# A miniprotein against a bacterial AsnC-type protein

A phenylalanine near the start of the chain was the landmark of this site on a bacterial HTH AsnC-type domain-containing protein. It sat on a helix, and a strand near the far end of the chain offered another surface to a 90-residue binder. Nothing here was measured: every structure and outcome was predicted.

Target sequence: MKRTLDFIDHQIIGLLQKNARMSLKDIASGVYLSSPAASARLEKLKREGYITGFHASINHEMMGYNIKAFITLSVDSGLKDEFLDHMRRCGNVIECNCITGDYAMLLEVVYPNTEELERFVAKLQKYGKTKTQIVFSTAVEHREPTPDVRIERAG

Starting binder: MPGLSPKEQRQLKLLAMHLTILALRVSEEQGAILREVVRAVRSDPATLRRVFAALANPDEDGRATFEFAGWRISIRLPEEVARTFKEAAQ

This is the structural model for those sequences.
Amino acid sequence: MKRTLDFIDHQIIGLLQKNARMSLKDIASGVYLSSPAASARLEKLKREGYITGFHASINHEMMGYNIKAFITLSVDSGLKDEFLDHMRRCGNVIECNCITGDYAMLLEVVYPNTEELERFVAKLQKYGKTKTQIVFSTAVEHREPTPDVRIERAG
Amino acid sequence: MPGLSPKEQRQLKLLAMHLTILALRVSEEQGAILREVVRAVRSDPATLRRVFAALANPDEDGRATFEFAGWRISIRLPEEVARTFKEAAQ
């Protein structure tokens, strides 16, 4: 059952993208609804999957994960399901994508150091050919898409 | 604001809500500019009418463009809301 989001639904999502801990009272006030009406919309957004969860954003480096890397992997024929099951169990794999091109999979991983990363990459060799790129810095952190607005000096 | 019909008052409310929430989702500098637009449309009828006219005449991509305090501002309202402004301008 898929429903079209209306204007108020979009505004509620916008408020929560800025502050996921915003109280129901403040959400309702921001979109000019009663608290019960705002609650009903929020529950709909969660139930229908538009809001997938509420989670703290964590500084991985301060938690001891000093290395972030992207690993591309060409998974050998017949091993994809086993590979995906393995990746779902790996706590250091924070994202796994199926991509186009010569490599079928793109992993984002975090590890305390390069030695632990190397051991993980070695374990991946049974699935296929890998290439590893260690991140020097993250210029733009993970975020949701920004709104479609342009503000420029006139002239 | 004096002189606005009930329909225009509702349109101002929707516009102000959208811009206020949009200001939270952009950079601090851009957000400050959008908050000033909200203040101006609530207090200055000439500014409000200029912005309403722009919202009634979007480009082919659905973007409405207006100038404010030396800034050129282009926004795309959700279709439901944008249609309301287009109909009101007629």
């Amino acid at each position: 059952m898929k429903r079209t989001l209306d204007f108020i639904d979009h505004q509620i999502i916008g408020l929560l993208q800025k502050n996921a801990r915003m109280s129901l009272k403040d959400i309702a006030s921001g979109v000019y609804l009663s608290s019960p009406a705002a609650s009903a919309r929020l529950e709909k957004l969660k139930r229908e999957g538009y809001i997938t969860g509420f989670h703290a954003s964590i500084n991985h480096e301060m938690m001891g994960y000093n290395i972030k890397a992207f690993i591309t992997l060409s998974v050998d024929s017949g091993l994809k399901d086993e590979f995906l099951d393995h990746m779902r169990r790996c706590g250091n794999v924070i994202e796994c994508n199926c991509i186009t091109g010569d490599y079928a999979m793109l992993l984002e991983v975090v590890y305390p150091n390069t030695e632990e990363l190397e051991r993980f990459v070695a374990k991946l060799q049974k699935y296929g050919k890998t290439k590893t790129q260690i991140v020097f810095s993250t210029a733009v952190e993970h975020r949701e898409p920004t709104p479609d607005v342009r503000i420029e000096r006139a002239g | 604001m004096p002189g606005l019909s009930p329909k225009e008052q509702r349109q101002l409310k929707l516009l102000a809500m959208h811009l206020t929430i949009l200001a939270l989702r952009v950079s601090e500098e851009q957000g400050a500019i959008l908050r000033e637009v909200v203040r101006a449309v609530r207090s200055d009828p000439a500014t409000l009418r200029r912005v309403f006219a722009a919202l009634a005449n979007p480009d082919e991509d659905g973007r409405a463009t207006f100038e404010f305090a030396g800034w050129r501002i282009s926004i795309r309202l959700p279709e439901e809301v944008a249609r309301t402004f287009k109909e009101a301008a007629q």

The binder's first helix lay against the target's Phe7, Gln11 and Leu15, while its second strand paired with the target's backbone from Arg150 to Ala154. Each step changed the working design, meaning the best binder so far, and was judged against it.

## The first helix and its surroundings

With Ile21Val and Arg63Ser, the binder was predicted to grip the target about the same. On the first helix, valine kept isoleucine's contacts with target Gln11 and Leu15 and added Gly14. On the first strand, serine gave up arginine's salt bridge to target Asp148. A gain and a loss may have cancelled, and the pair was not kept.

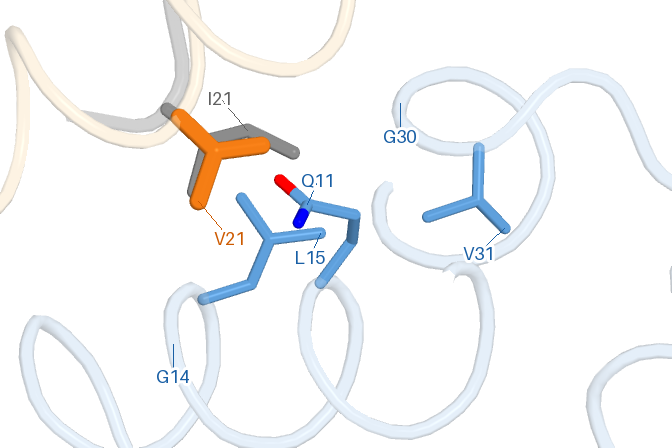
Ile21Val beside target Gln11, Gly14 and Leu15, with the old side chain gray, the new one orange and target residues blue. Only one of the repeated predictions is pictured each time, with dashes for its possible hydrogen bonds; the discussion ignores those that don't recur across predictions.

In the modelled complex, the Met17Trp and Leu34Val variant bound far less favorably. Binder Met17 had nestled among target Phe7, Ile8, Val31 and Tyr32, and Leu34, on the second helix, had touched target Ile151. No reliable pose emerged. A rigid indole may have crowded the first patch, or valine may have fallen short of the second.

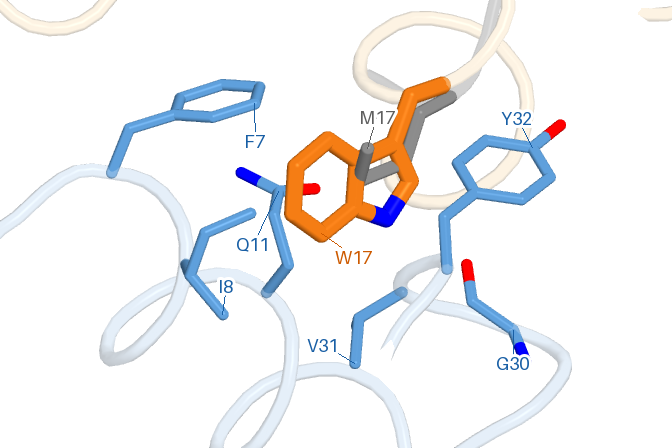
Met17Trp laid onto the earlier pose, near target Phe7, Ile8, Val31 and Tyr32.

Once Leu22Ala was made, the predicted grip loosened. The first-helix leucine had rested on target Pro147 and Val149, and the variant could not be placed with confidence. A lone methyl group was probably too little to cover this nonpolar patch.

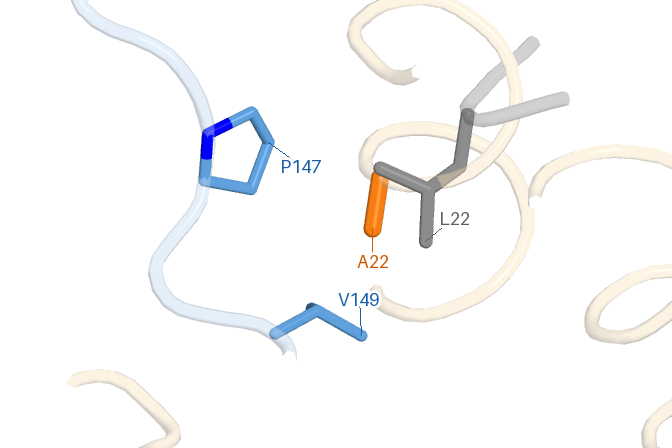
Leu22Ala beside target Pro147 and Val149.

Given Leu22Ile, the variant was expected to roughly equal the working design. Isoleucine still met target Pro147 and Val149, suggesting that hydrophobic bulk mattered more here than branching. Contacts shifted elsewhere along the helix without net benefit, and leucine stayed.

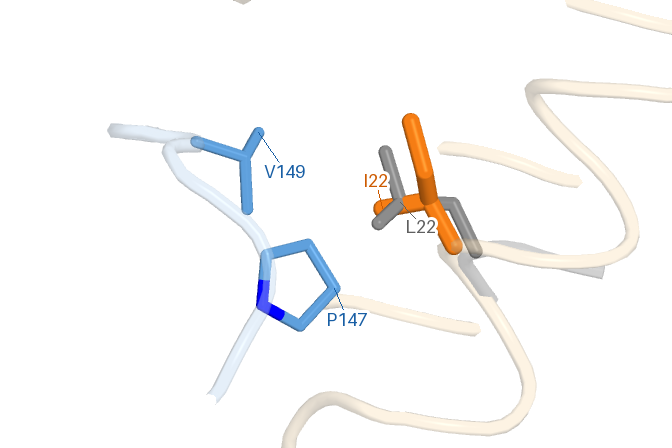
Leu22Ile beside target Pro147 and Val149, with the old binder laid onto the new pose.

The Ile21Val variant, this time with no other change, probably bound better, according to the prediction. Valine again touched target Gly14 as well as Gln11 and Leu15, and binder Arg42 gained a hydrogen bond to target Tyr32. Glycine leaves a shallow hollow on a helix, which the shorter side chain may have fitted more snugly. This became the working design, and it implied that Arg63Ser had earlier offset the benefit.

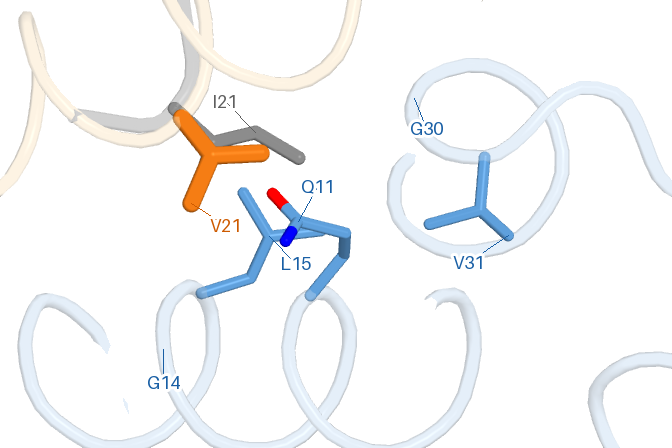
Ile21Val beside target Gln11, Gly14, Leu15, Gly30 and Val31.

The Lys13Arg and Val21Ile mutant looked like a setback in the model. On the first helix, Lys13 had leaned on target Tyr32, whereas arginine found no lasting partner. The restored isoleucine met target Phe7 and His10 in place of valine's partners, and binder Met17 lost much of its packing. The helix appeared to have shifted, and the pair was dropped.

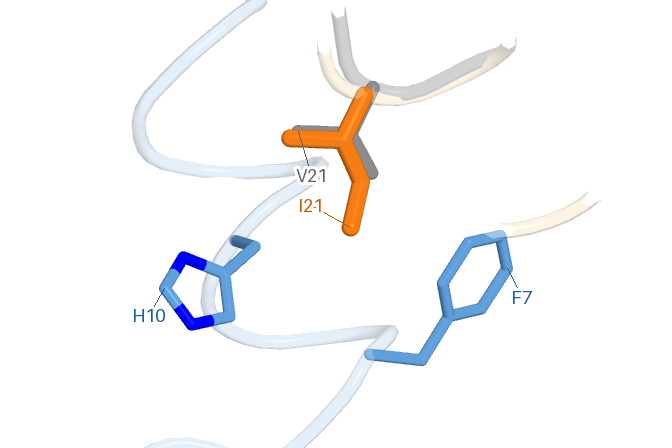
Val21Ile near target Phe7 and His10, with the old binder laid onto the new pose.

## The paired strand and the flanks of the helix

With Val26Ala and Arg72Met, the binder was predicted to grip far worse. Val26, in a loop, had only grazed target Lys18, Pro147 and Val149. Arg72, on the second strand, had touched target Ala154 and made a backbone hydrogen bond with Glu152. The variant had no dependable pose. Methionine could in principle make the same backbone bond, so the cause remained unclear.

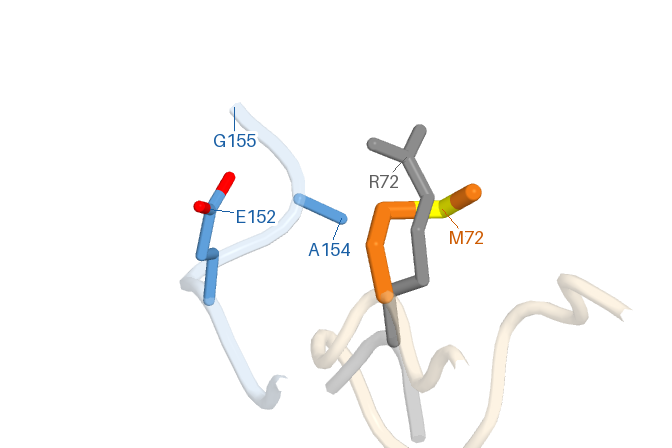
Arg72Met beside target Glu152, Ala154 and Gly155.

In the computed complex, the Gly70Leu variant bound far less favorably. The glycine, in the loop before the second strand, had hydrogen-bonded to the backbone of target Ala154. With leucine, the binder's placement became uncertain, for reasons the contacts did not reveal.

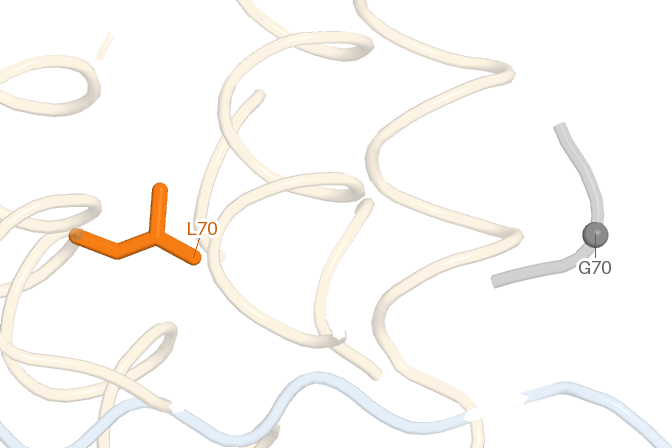
Gly70Leu laid onto the earlier pose, with no target residue close enough to draw.

Once His18Gln and Trp71Phe were made, the modelled grip slackened. His18, on the first helix, had packed against target Phe7, but glutamine made no steady contact. On the second strand, phenylalanine kept tryptophan's contacts with target Ile151 and Arg153 but lost Glu152. Either loss of ring surface could have been responsible.

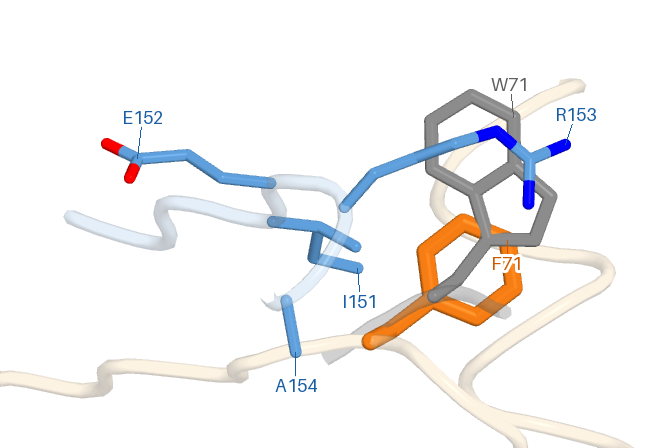
Trp71Phe beside target Ile151, Glu152 and Arg153.

Given Leu24Lys and Glu80Tyr, the variant was expected to fall far short of the working design. The backbone of Leu24, late in the first helix, had hydrogen-bonded to target Lys18, and Glu80, on the fourth helix, to the backbone of target Phe7. No trustworthy pose remained. Placing lysine near lysine and removing the carboxylate were both plausible causes.

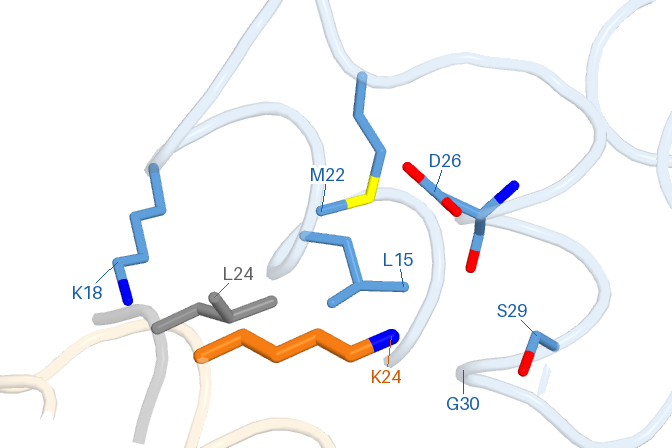
Leu24Lys near target Leu15, Lys18, Met22 and Asp26.

The Val21Gln variant probably bound worse, by the computed estimate. Glutamine retained target Gln11 but lost Gly14 and Leu15, and binder Leu24 lost its hydrogen bond to target Lys18. A longer, polar side chain seemed poorly matched to the shallow hollow.

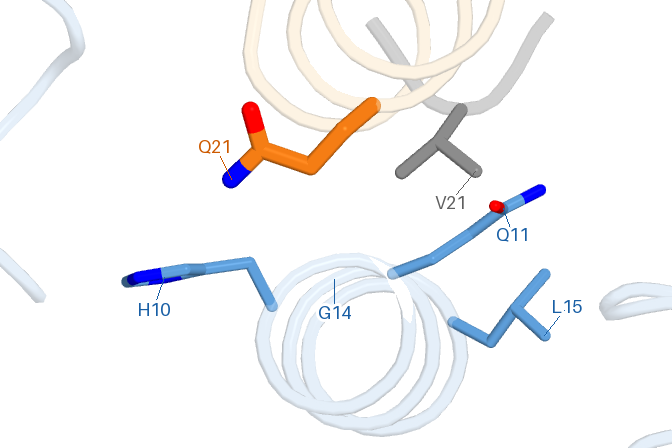
Val21Gln beside target His10, Gln11, Gly14 and Leu15.

The Arg42Tyr mutant looked like a loss in the prediction. From the second helix, arginine had hydrogen-bonded to target Tyr32, while the new ring made no persistent contact. Arginine's reach and flexibility may have suited this edge of the site.

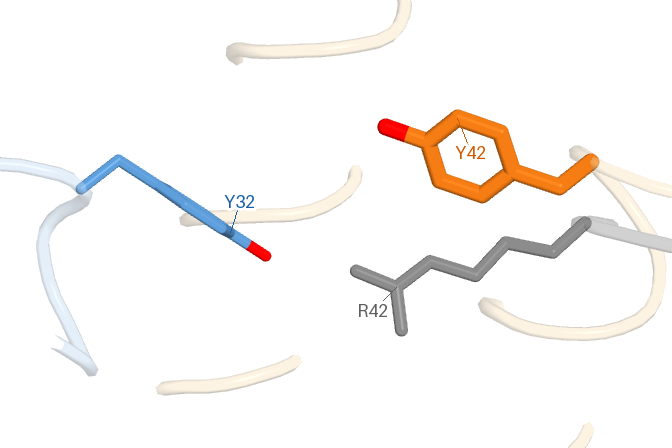
Arg42Tyr near target Tyr32.

With Gly70Met, the binder was predicted to grip far worse. As with leucine, there was no credible pose in which to trace the loop's backbone bond to target Ala154. The working design still carried only Ile21Val.

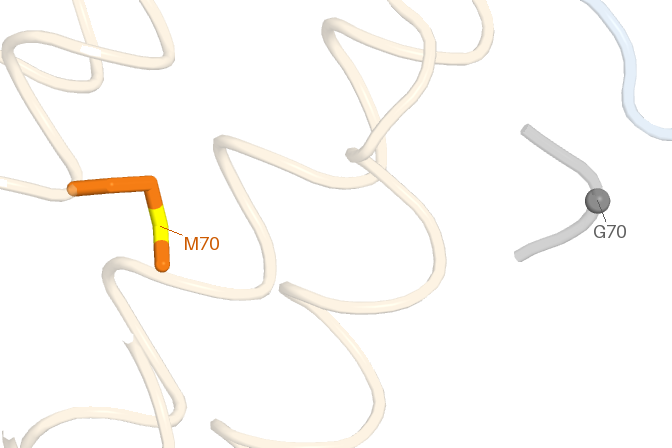
Gly70Met laid onto the earlier pose, with no target residue close enough to draw.

## Aromatic positions and their neighbours

In the modelled complex, the His18Tyr and Trp71Tyr variant bound more favorably. Tyr18 kept a ring against target Phe7. Tyr71 preserved tryptophan's packing on target Ile151, Glu152 and Arg153 and added a hydrogen bond to Arg153. Tyrosine's combination of a flat face and a hydroxyl may have suited both places, although neither change was tested alone. Both entered the working design.

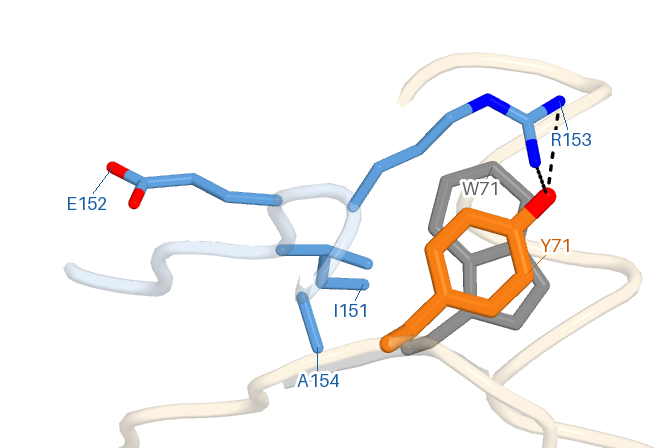
Trp71Tyr beside target Ile151, Glu152 and Arg153.

Once Gly70Trp was made, the predicted grip stayed about as tight. The backbone bond to target Ala154 survived, binder Val26 settled onto target Pro147, and binder Tyr71 lost its hydrogen bond. Size alone therefore could not explain the results with leucine and methionine, though those were tried before the tyrosines arrived. Glycine was retained.

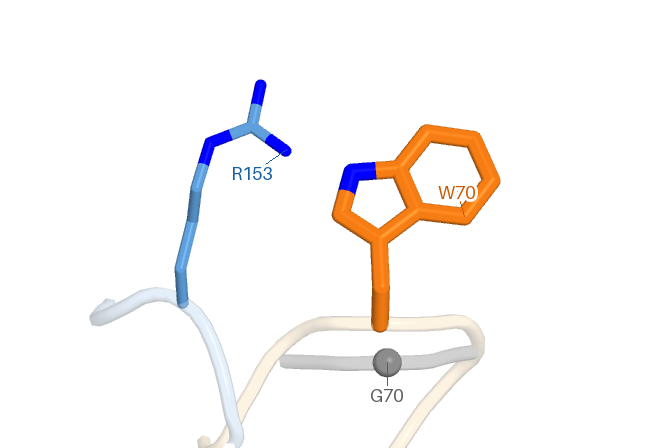
Gly70Trp near target Arg153.

Given Val21Ala, the variant was expected to fall well below the working design. Alanine touched only target Gln11, losing Gly14 and Leu15, and binder Lys13, Leu14 and Met17 shed contacts too. Position 21 seemed to need a close fit, with alanine too small, isoleucine somewhat large and glutamine too long or polar.

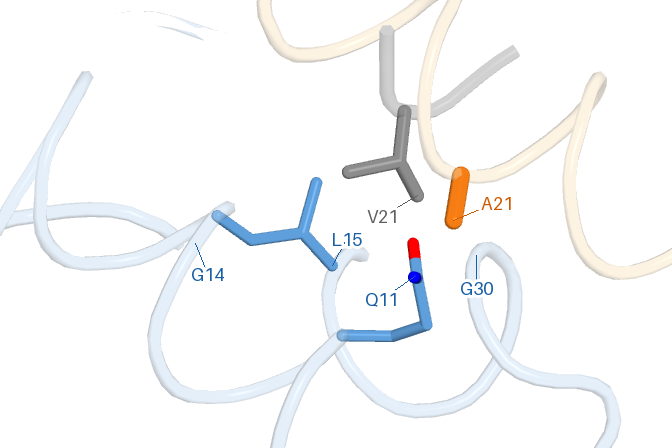
Val21Ala beside target Gln11, Gly14 and Leu15.

The Arg63Lys variant probably bound worse, as modelled. Lysine kept the salt bridge to target Asp148 but lost arginine's packing against target Arg150. Despite their like charges, flat guanidinium groups can stack, which may explain why a positive charge alone did not suffice.

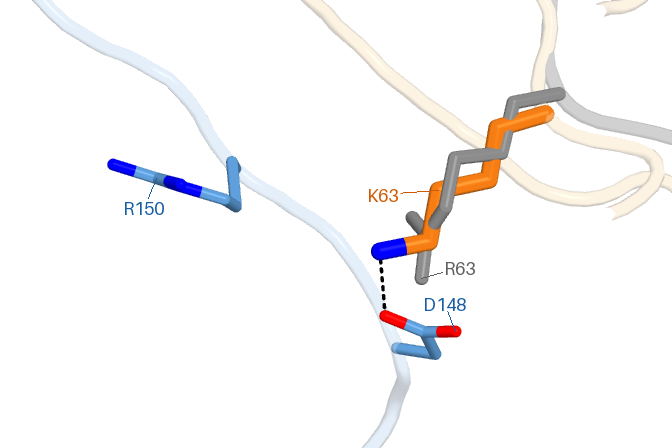
Arg63Lys beside target Asp148 and Arg150.

The Phe68Ala mutant looked like an improvement in the prediction. Neither side chain at this first-strand position had steady contact with the target, so the effect was presumably indirect. Binder Val26 now packed against target Pro147 and Val149, and binder Gln30 hydrogen-bonded to the backbone of Val149. Meanwhile, binder Arg42 and Tyr71 lost their hydrogen bonds, and Arg76 its salt bridge to target Asp148. Removing the ring may have let the binder settle differently, and the change was kept.

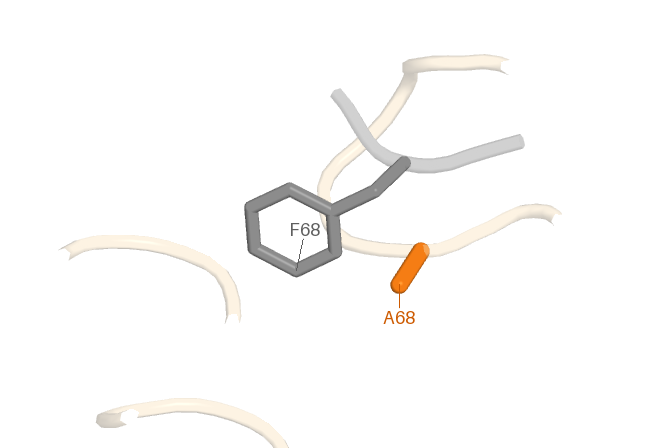
Phe68Ala, with no target residue close enough to draw.

## The interface as a whole

The best design carried His18Tyr, Ile21Val, Phe68Ala and Trp71Tyr. It was predicted to bind far better than the starting binder, with a confidently modelled interface.

Final binder: MPGLSPKEQRQLKLLAMYLTVLALRVSEEQGAILREVVRAVRSDPATLRRVFAALANPDEDGRATFEAAGYRISIRLPEEVARTFKEAAQ

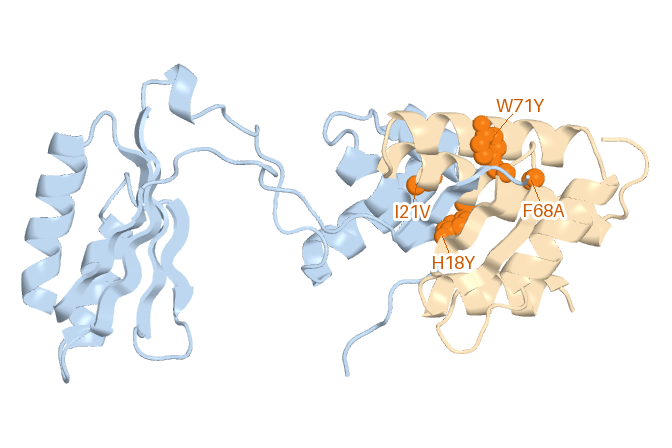
The final complex, with the target pale blue, the binder pale orange and the changed side chains as orange spheres.

The predictions favored a binder that covered the target's helix with well-fitted, largely nonpolar side chains. Target Phe7 was surrounded by binder Leu14, Met17, a ring at position 18 and the fourth helix. The clearest preference was for valine at binder position 21, opposite target Gly14, while position 22 needed leucine or isoleucine against target Pro147 and Val149.

Along the target's strand, the models favored backbone pairing through binder positions 70 to 76, hydrophobic cover for target Ile151, and arginine at binder position 63 beside target Asp148 and Arg150. Tyrosines at binder positions 18 and 71 were supported as a pair, and alanine was preferred to phenylalanine at 68. The hydrogen bonds from binder Arg42 and Tyr71 appeared dispensable.

The changes to avoid, on these predictions, were alanine at 21 or 22, glutamine at 21, tyrosine at 42, lysine at 63, and leucine or methionine at 70. Tryptophan at 17 and lysine at 24 remained suspect, having been tried only alongside other changes.